A loop phenylalanine, ringed by the binder's framework and CDR side chains, marks this largely hydrophobic site on hydroxymyristoyl-ACP dehydratase from unclassified Zetaproteobacteria. The binder is a nanobody. All structures and binding outcomes here are computed, and none comes from an assay.

Target: MSDFFTHSIDIPADHPCFEGHFPGFPVFPAVAQLSLLTEAIAILHGGRCVIAAIASAKFLSPLGPGATVIVELRQRGDNSIDFVIRTAALVVAKGKLTYRMVEP

Starting nanobody: EVQLVESGGGLVQPGGSLRLSCAASGSTFSIILMAWYRQAPGKGRELVAGIFGNGYAKYADSVKGRFTISRDNAKNTLYLQMNSLRPEDTAVYYCAFGVFDLGTLRQSTYWGQGTLVTVSS

Modelled complex:
């Protein structure tokens, strides 16, 4: 219970990353989803981070324009996290990552 | 790198059915989206249907109720069941996979070379 963290983020409906992703089917891209993860880790640990590796990632449902996203982080080791990116209704993505904290 | 191979196209009479398949081969990646697009002569490429890993699917209005998209996650294979075919469904059908490369942390879209579907008397 003590290693669980959540962070809520609103995706602007006009976010520029939707251009070209995908024709006829707007989806917040995976690389932009990585930025949601680094933002949440930065808040959890009080500093900037970089993702060092992603051991696994599953993409389950689309994250569309204007969505409210909940990032769930579960610390598994010194620099290892299990993540879930979700809306209120659906899991968008889940996986496992390692990160490094970056000096300011 | 990912290679996509479509199959199942052909000539069919109006009212008939076809099933398209698209198989992916390649490296260590995670699939974001699988989709079918089509391009009729003299027209732009349009989305037919797309599907995510949890089964969430979106369809073009012109094919709703007639086409069913599905995927086999274990085989990285995409299907399109096309029923009640009409002459206006005549097009080259392309599969497209949006993928995330776990090694490079980059996203790419791969396209097949297309399979022709002709609906004609």
């Amino acid at each position: 219970m003590s290693d669980f963290f959540t962070h809520s983020i609103d995706i602007p409906a006009d976010h520029p990353c939707f251009e070209g992703h995908f024709p006829g089917f707007p989806v917040f891209p995976a690389v932009a989803q990585l930025s949601l993860l680094t933002e949440a880790i930065a808040i959890l640990h009080g500093g900037r981070c970089v993702i060092a590796a992603i051991a696994s990632a599953k993409f389950l449902s689309p994250l569309g324009p204007g969505a409210t996203v909940i990032v769930e982080l579960r610390q598994r080791g010194d620099n290892s996290i299990d993540f879930v990116i979700r809306t209120a209704a659906l899991v968008v993505a889940k996986g496992k990552l390692t990160y490094r904290m970056v000096e300011p | 790198e990912v290679q996509l191979v479509e199959s199942g196209g052909g000539l069919v009479q109006p009212g008939g059915s076809l099933r398209l398949s698209c198989a992916a081969s390649g490296s260590t990646f995670s699939i974001i989206l699988m989709a079918w697009y089509r391009q009729a002569p003299g027209k732009g490429r349009e989305l037919v249907a797309g599907i995510f890993g949890n089964g969430y699917a979106k369809y073009a209005d012109s094919v709703k109720g007639r086409f069913t998209i599905s995927r086999d996650n274990a085989k990285n294979t995409l299907y399109l069941q096309m029923n009640s075919l009409r002459p206006e469904d005549t097009a080259v059908y392309y599969c497209a996979f949006g993928v995330f490369d776990l090694g490079t942390l980059r996203q790419s879209t791969y396209w097949g070379q297309g399979t022709l579907v002709t609906v004609s008397s």

Numbering is sequential along each chain, not by an antibody scheme. Each mutant is made from and compared with the running best, initially the starting nanobody.

## Mutant 1

What do Ile31Leu in CDR1 and Phe100Trp in CDR3 do together?

Result: The pair is predicted to impair binding severely, and no reliable pose emerges. Ile31 only grazes target Phe59, whereas Phe100 nestles among target Ala30, Leu34, Ile54 and Phe59. Tryptophan may be too large there, but neither substitution is isolated.

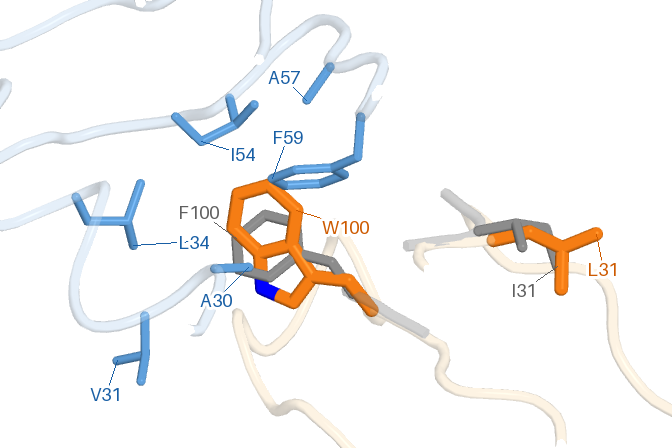
Phe100Trp and Ile31Leu near target Ala30, Leu34, Ile54 and Phe59, with old side chains gray, new ones orange and target residues blue. Each close-up shows one of several predicted models, with close polar atoms joined by dashes; the text goes by what most predictions agree on, which may be fewer bonds.

## Mutant 2

How does Lys58Arg in CDR2 fare?

Result: Predicted binding is essentially unchanged. Both long, positive side chains hydrogen-bond to the backbone of target Gly24 and lie against its Phe25. Lysine stays.

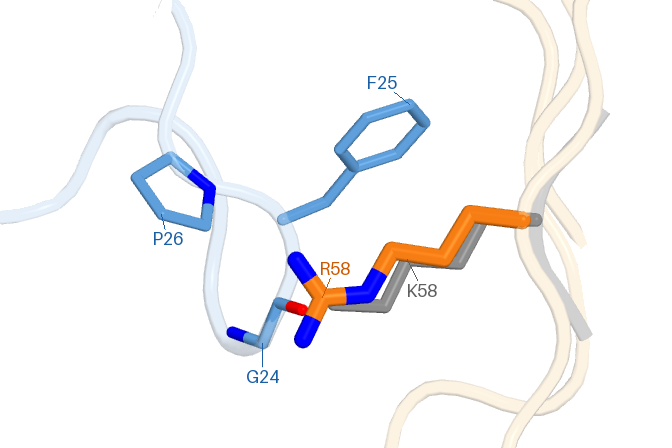
Lys58Arg beside target Gly24 and Phe25.

## Mutant 3

What follows from Phe52Tyr in CDR2?

Result: This mutant is predicted to bind worse. Phe52 contacts target Phe25, Val27, Leu60, Ser61 and Pro62. Tyrosine trades Phe25 for Phe59, while binder Asn54 gains a hydrogen bond to target Ser61. The hydroxyl may shift the ring within a mostly nonpolar niche.

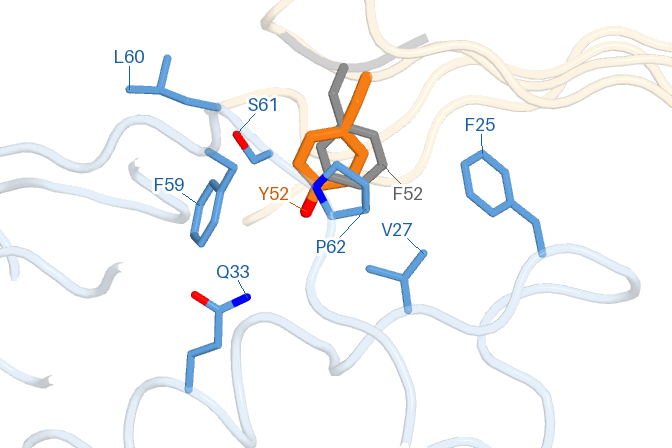
Phe52Tyr among target Phe25, Val27, Phe59 and Pro62.

## Mutant 4

What is the effect of Phe100Tyr in CDR3?

Result: The substitution is computed to be unfavorable. The ring loses target Ile54, and binder Ile32 loses target Ala30. This hydrophobic patch between helix and strands probably has little room for a polar tip.

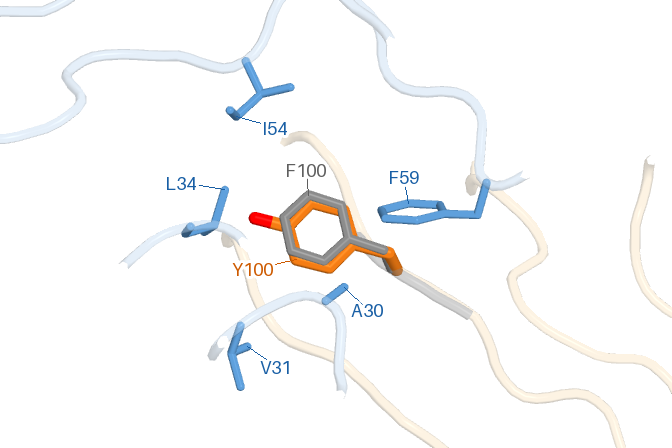
Phe100Tyr near target Ala30, Leu34, Ile54 and Phe59.

## Mutant 5

How do Gly50Leu in CDR2 and Gln107Leu in CDR3 fare together?

Result: They are expected to reduce affinity sharply, leaving no trustworthy pose. Leucine adds bulk where Gly50 skims target Phe25. At 107, it cannot make glutamine's hydrogen bond to the backbone of target Ala30. Either change could be responsible.

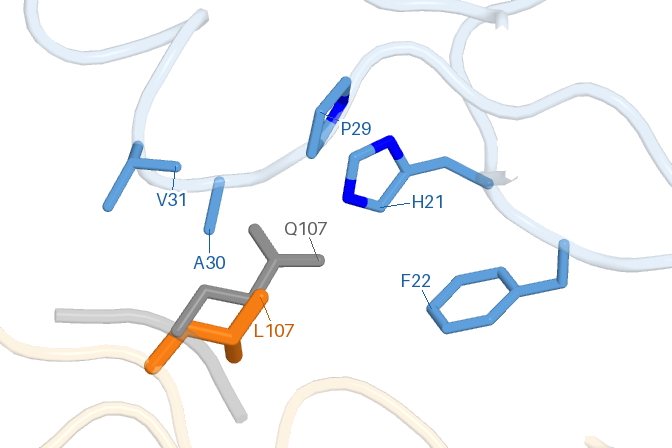
Gln107Leu near target His21, Pro29 and Ala30.

## Mutant 6

What happens when Ile31Leu accompanies Phe52Asn?

Result: Much worse binding is predicted. Leu31 still only brushes target Phe59. Asn52 hydrogen-bonds to the backbone of target Leu60 but, of the ring's packing partners, keeps only Pro62. Contacts of binder Ile32, Asn54 and Leu102 also shift. Lost hydrophobic coverage is a plausible cause, though Leu31 may contribute.

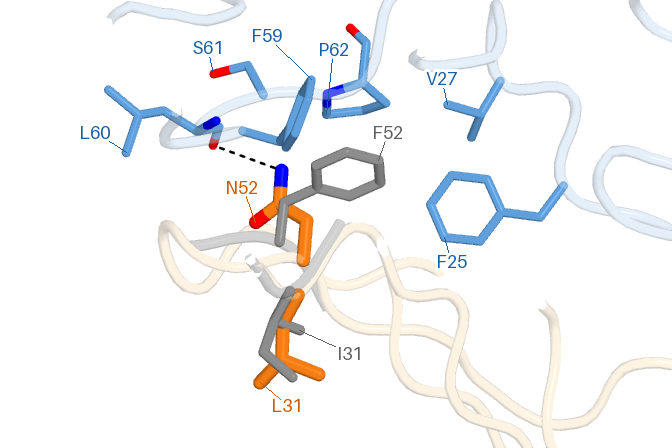
Phe52Asn and Ile31Leu near target Phe25, Phe59, Leu60 and Pro62.

## Mutant 7

What does Leu33Met in CDR1 do?

Result: It is predicted to improve binding and joins the running best. Both side chains rest on target Phe22 and Phe25, so the contacts alone do not explain the gain. Slender, flexible methionine may fit those rings more closely.

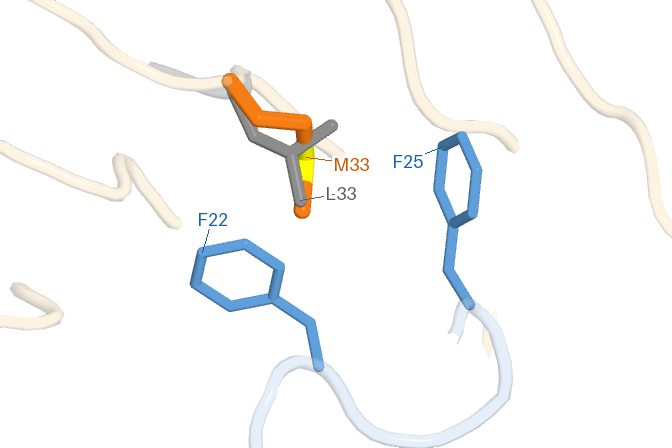
Leu33Met beside target Phe22 and Phe25.

## Mutant 8

How does Gln107Glu in CDR3 fare?

Result: Glutamate is expected to enhance affinity and is carried forward. It keeps glutamine's contact with target Pro29 and hydrogen bond to the Ala30 backbone. It also packs against target His21 and Ala30 and hydrogen-bonds to the histidine. A carboxylate is a strong acceptor, which likely suits this polar spot.

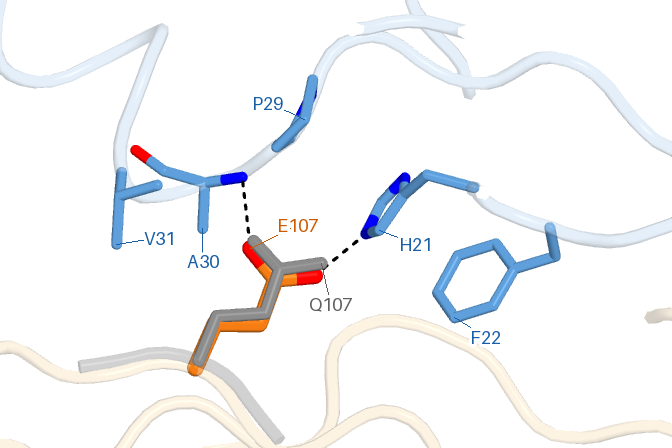
Gln107Glu near target His21, Pro29 and Ala30.

## Mutant 9

What comes of combining Met33Pro with Lys58Arg?

Result: The combination is computed to be highly unfavorable. Pro33 keeps target Phe22 but loses Phe25, and Arg58 loses the hydrogen bond to target Gly24. Binder Ser30 and Ile32 also shed contacts, despite gains elsewhere. Since Lys58Arg alone is neutral in an earlier background, the likelier cause is short, rigid proline distorting CDR1.

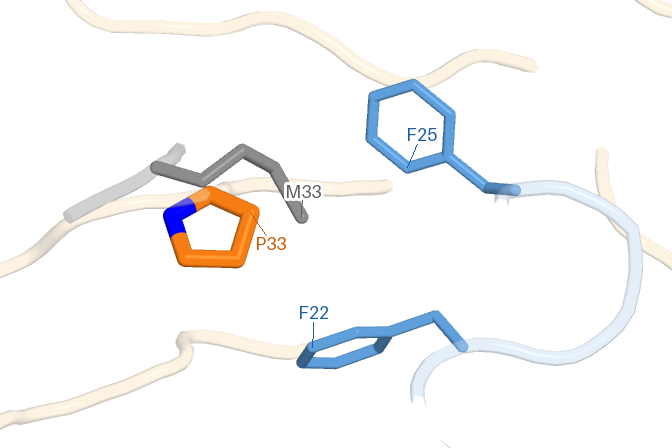
Met33Pro beside target Phe22 and Phe25.

## Mutant 10

What is the effect of Thr109Ile in CDR3?

Result: Computed affinity stays about the same. Isoleucine settles against target Phe22, which threonine hardly reaches, but this apparently peripheral contact adds little. Threonine remains.

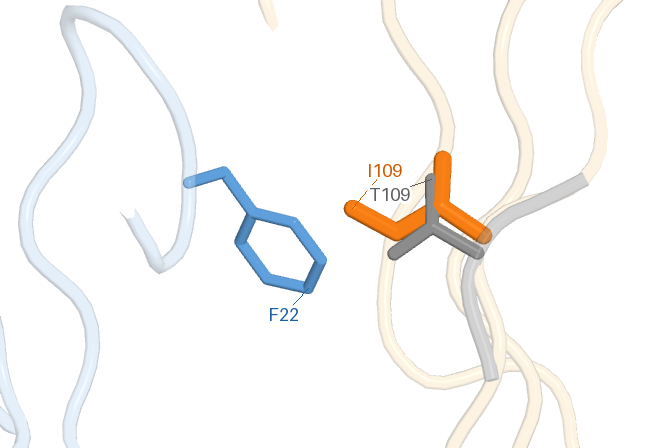
Thr109Ile beside target Phe22.

## Mutant 11

How do Ser30Val in CDR1 and Gly53Ala in CDR2 fare together?

Result: The double mutant is predicted to bind better and becomes the running best. Val30 gives up serine's hydrogen bond to the backbone of target Ala57 but stays against Phe59. Ala53 packs on target Leu60, which glycine only skims. Added nonpolar surface may outweigh the lost bond, although the credit cannot be divided.

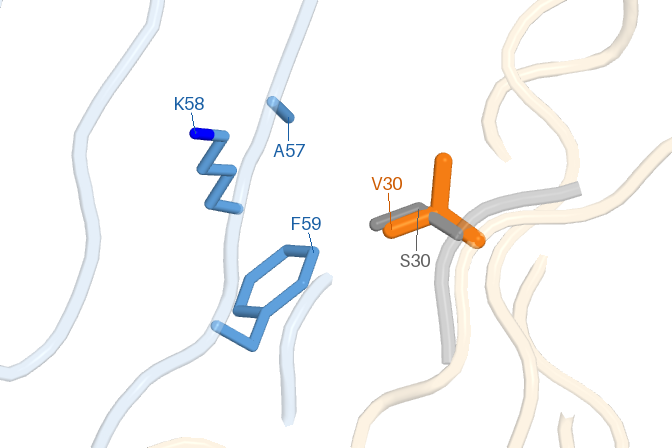
Ser30Val near target Ala57 and Phe59.

## Mutant 12

What follows from Leu102Phe in CDR3?

Result: Phenylalanine is expected to reduce affinity. It keeps leucine's contact with target Ile54 and extends along the strand to Ser56 and Ala57. The contacts do not explain the loss; perhaps the rigid ring fits awkwardly.

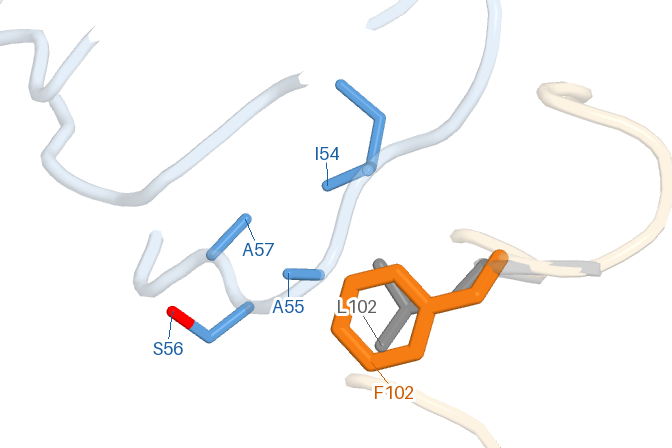
Leu102Phe along target Ile54, Ser56 and Ala57.

## Mutant 13

What does Gly50Glu in CDR2 do?

Result: It is predicted to impair binding. Glutamate presses on target Phe25, which glycine scarcely touches, and binder Met33 loses that ring. A side chain here probably crowds its neighbor, and this one also brings charge into hydrophobic surroundings.

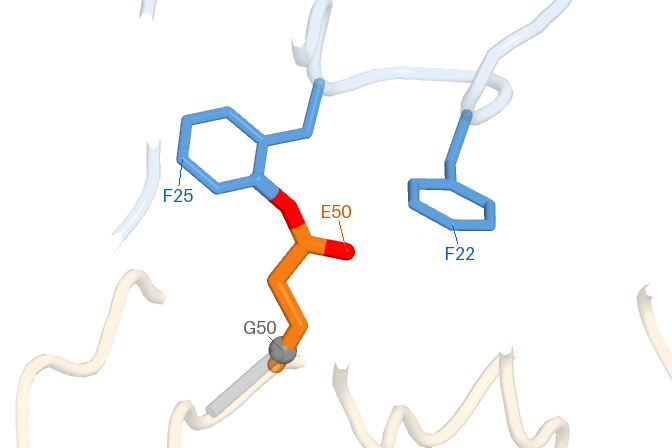
Gly50Glu near target Phe22 and Phe25.

## Mutant 14

How does Met33Trp in CDR1 fare?

Result: This mutant is predicted to bind worse. Tryptophan retains target Phe22 and Phe25, but binder Tyr37 loses both its packing and its hydrogen bond with target Pro23, and binder Tyr56 loses Phe25. The bulky indole seems to push the target loop away.

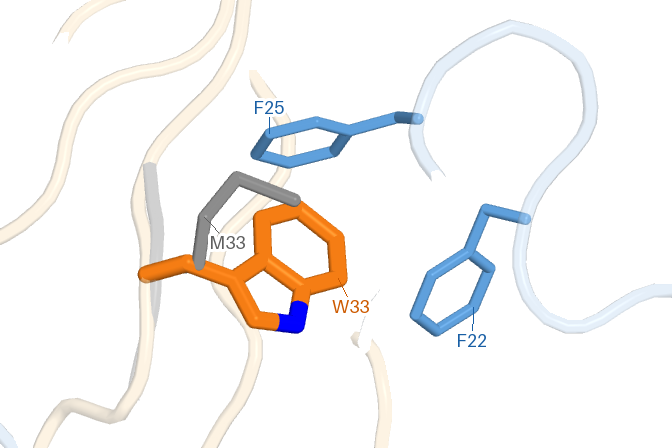
Met33Trp beside target Phe22 and Phe25.

## Mutant 15

What happens with Tyr56Ile in CDR2 plus Glu107Tyr in CDR3?

Result: A large drop in affinity is predicted. Ile56 keeps target Pro62 but exchanges Phe25 for Leu90. Tyr107 still hydrogen-bonds to target His21 and reaches Phe22, yet loses Pro29 and the bond to the Ala30 backbone. Binder Val30 and Ile32 lose contacts too, while Asn54 and Thr109 gain some. Either substitution could drive the decline.

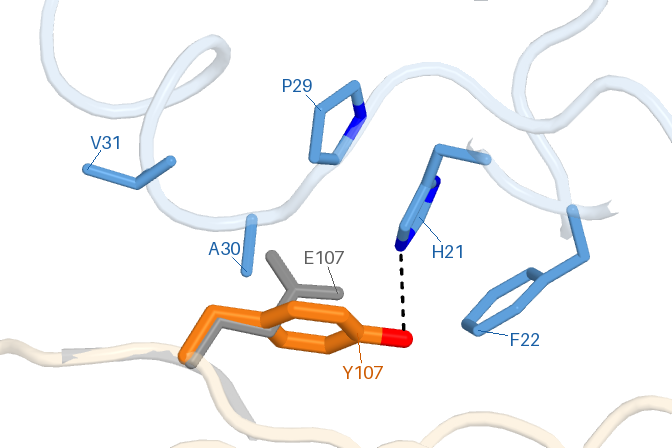
Glu107Tyr near target His21, Phe22, Pro29 and Ala30.

## Mutant 16

What do Ile31Leu and Phe52Leu do together?

Result: They are computed to be strongly unfavorable. Leu31 remains marginal against target Phe59, while Leu52 keeps target Phe25, Ser61 and Pro62 but loses Val27 and Leu60. Leucine may underfill the ring's niche. However, every mutant carrying Ile31Leu is predicted to bind far worse, so it could matter as well.

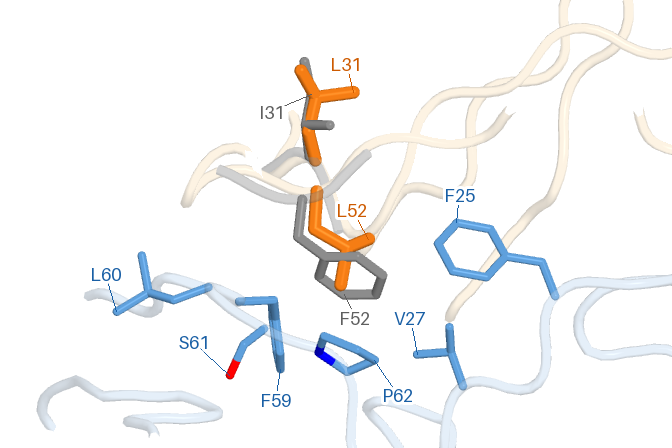
Phe52Leu and Ile31Leu near target Phe25, Val27, Phe59 and Leu60.

## Mutant 17

What is the effect of Arg106Gln in CDR3?

Result: Predicted binding hardly changes. Both residues merely graze target Val31, suggesting that the charge here matters little. Arginine stays.

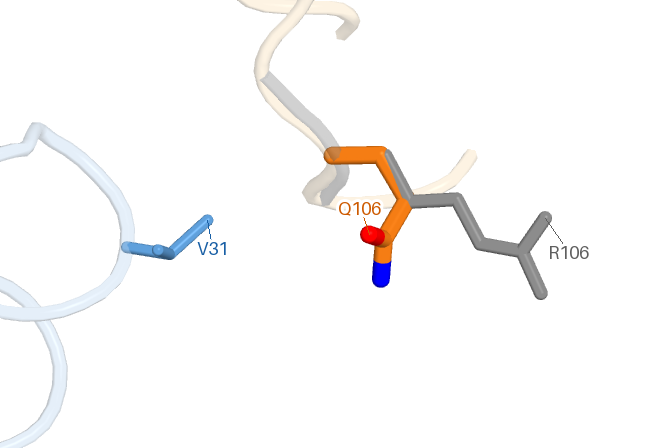
Arg106Gln near target Val31.

## What this target wants

The overall best is mutant 11, carrying Ser30Val, Leu33Met, Gly53Ala and Gln107Glu. It has a confidently modelled interface and is predicted to bind far better than the starting nanobody.

Final nanobody: EVQLVESGGGLVQPGGSLRLSCAASGSTFVIIMMAWYRQAPGKGRELVAGIFANGYAKYADSVKGRFTISRDNAKNTLYLQMNSLRPEDTAVYYCAFGVFDLGTLRESTYWGQGTLVTVSS

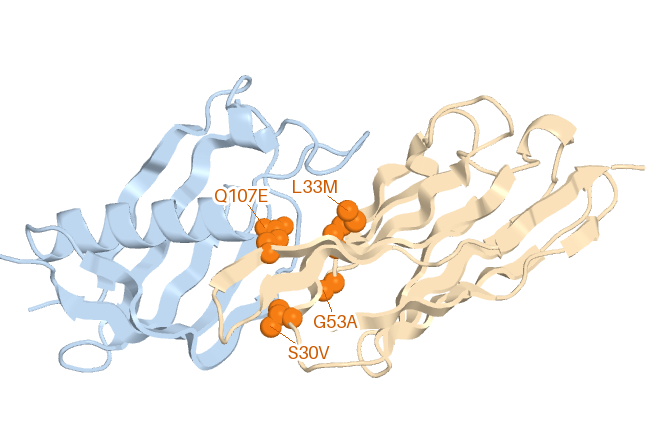
The final complex, with the target pale blue, the binder pale orange and side chains that differ from the start as orange spheres.

The predictions favor closely fitted hydrophobic side chains. Binder Phe52 spans the target loops bearing Phe25 and Pro62, and binder Phe100 covers target Ala30, Leu34, Ile54 and Phe59, both preferring phenylalanine to tyrosine. Methionine suits position 33, against target Phe22 and Phe25, and leucine suits 102, against target Ile54. Small nonpolar Val30 and Ala53 are favored as a pair.

Among polar contacts, the predictions favor Glu107, which hydrogen-bonds to target His21 and the Ala30 backbone. Binder Tyr37 and Asn54 bond to the backbones of target Pro23 and Leu60, respectively, though neither is varied. Positions 58, 106 and 109 tolerate the single substitutions tried.

The predictions argue against larger rings at 33 or 102, added hydroxyls at 52 or 100, and replacing Gly50. Proline at 33 and leucine at 31 are suspect, although neither is tried alone.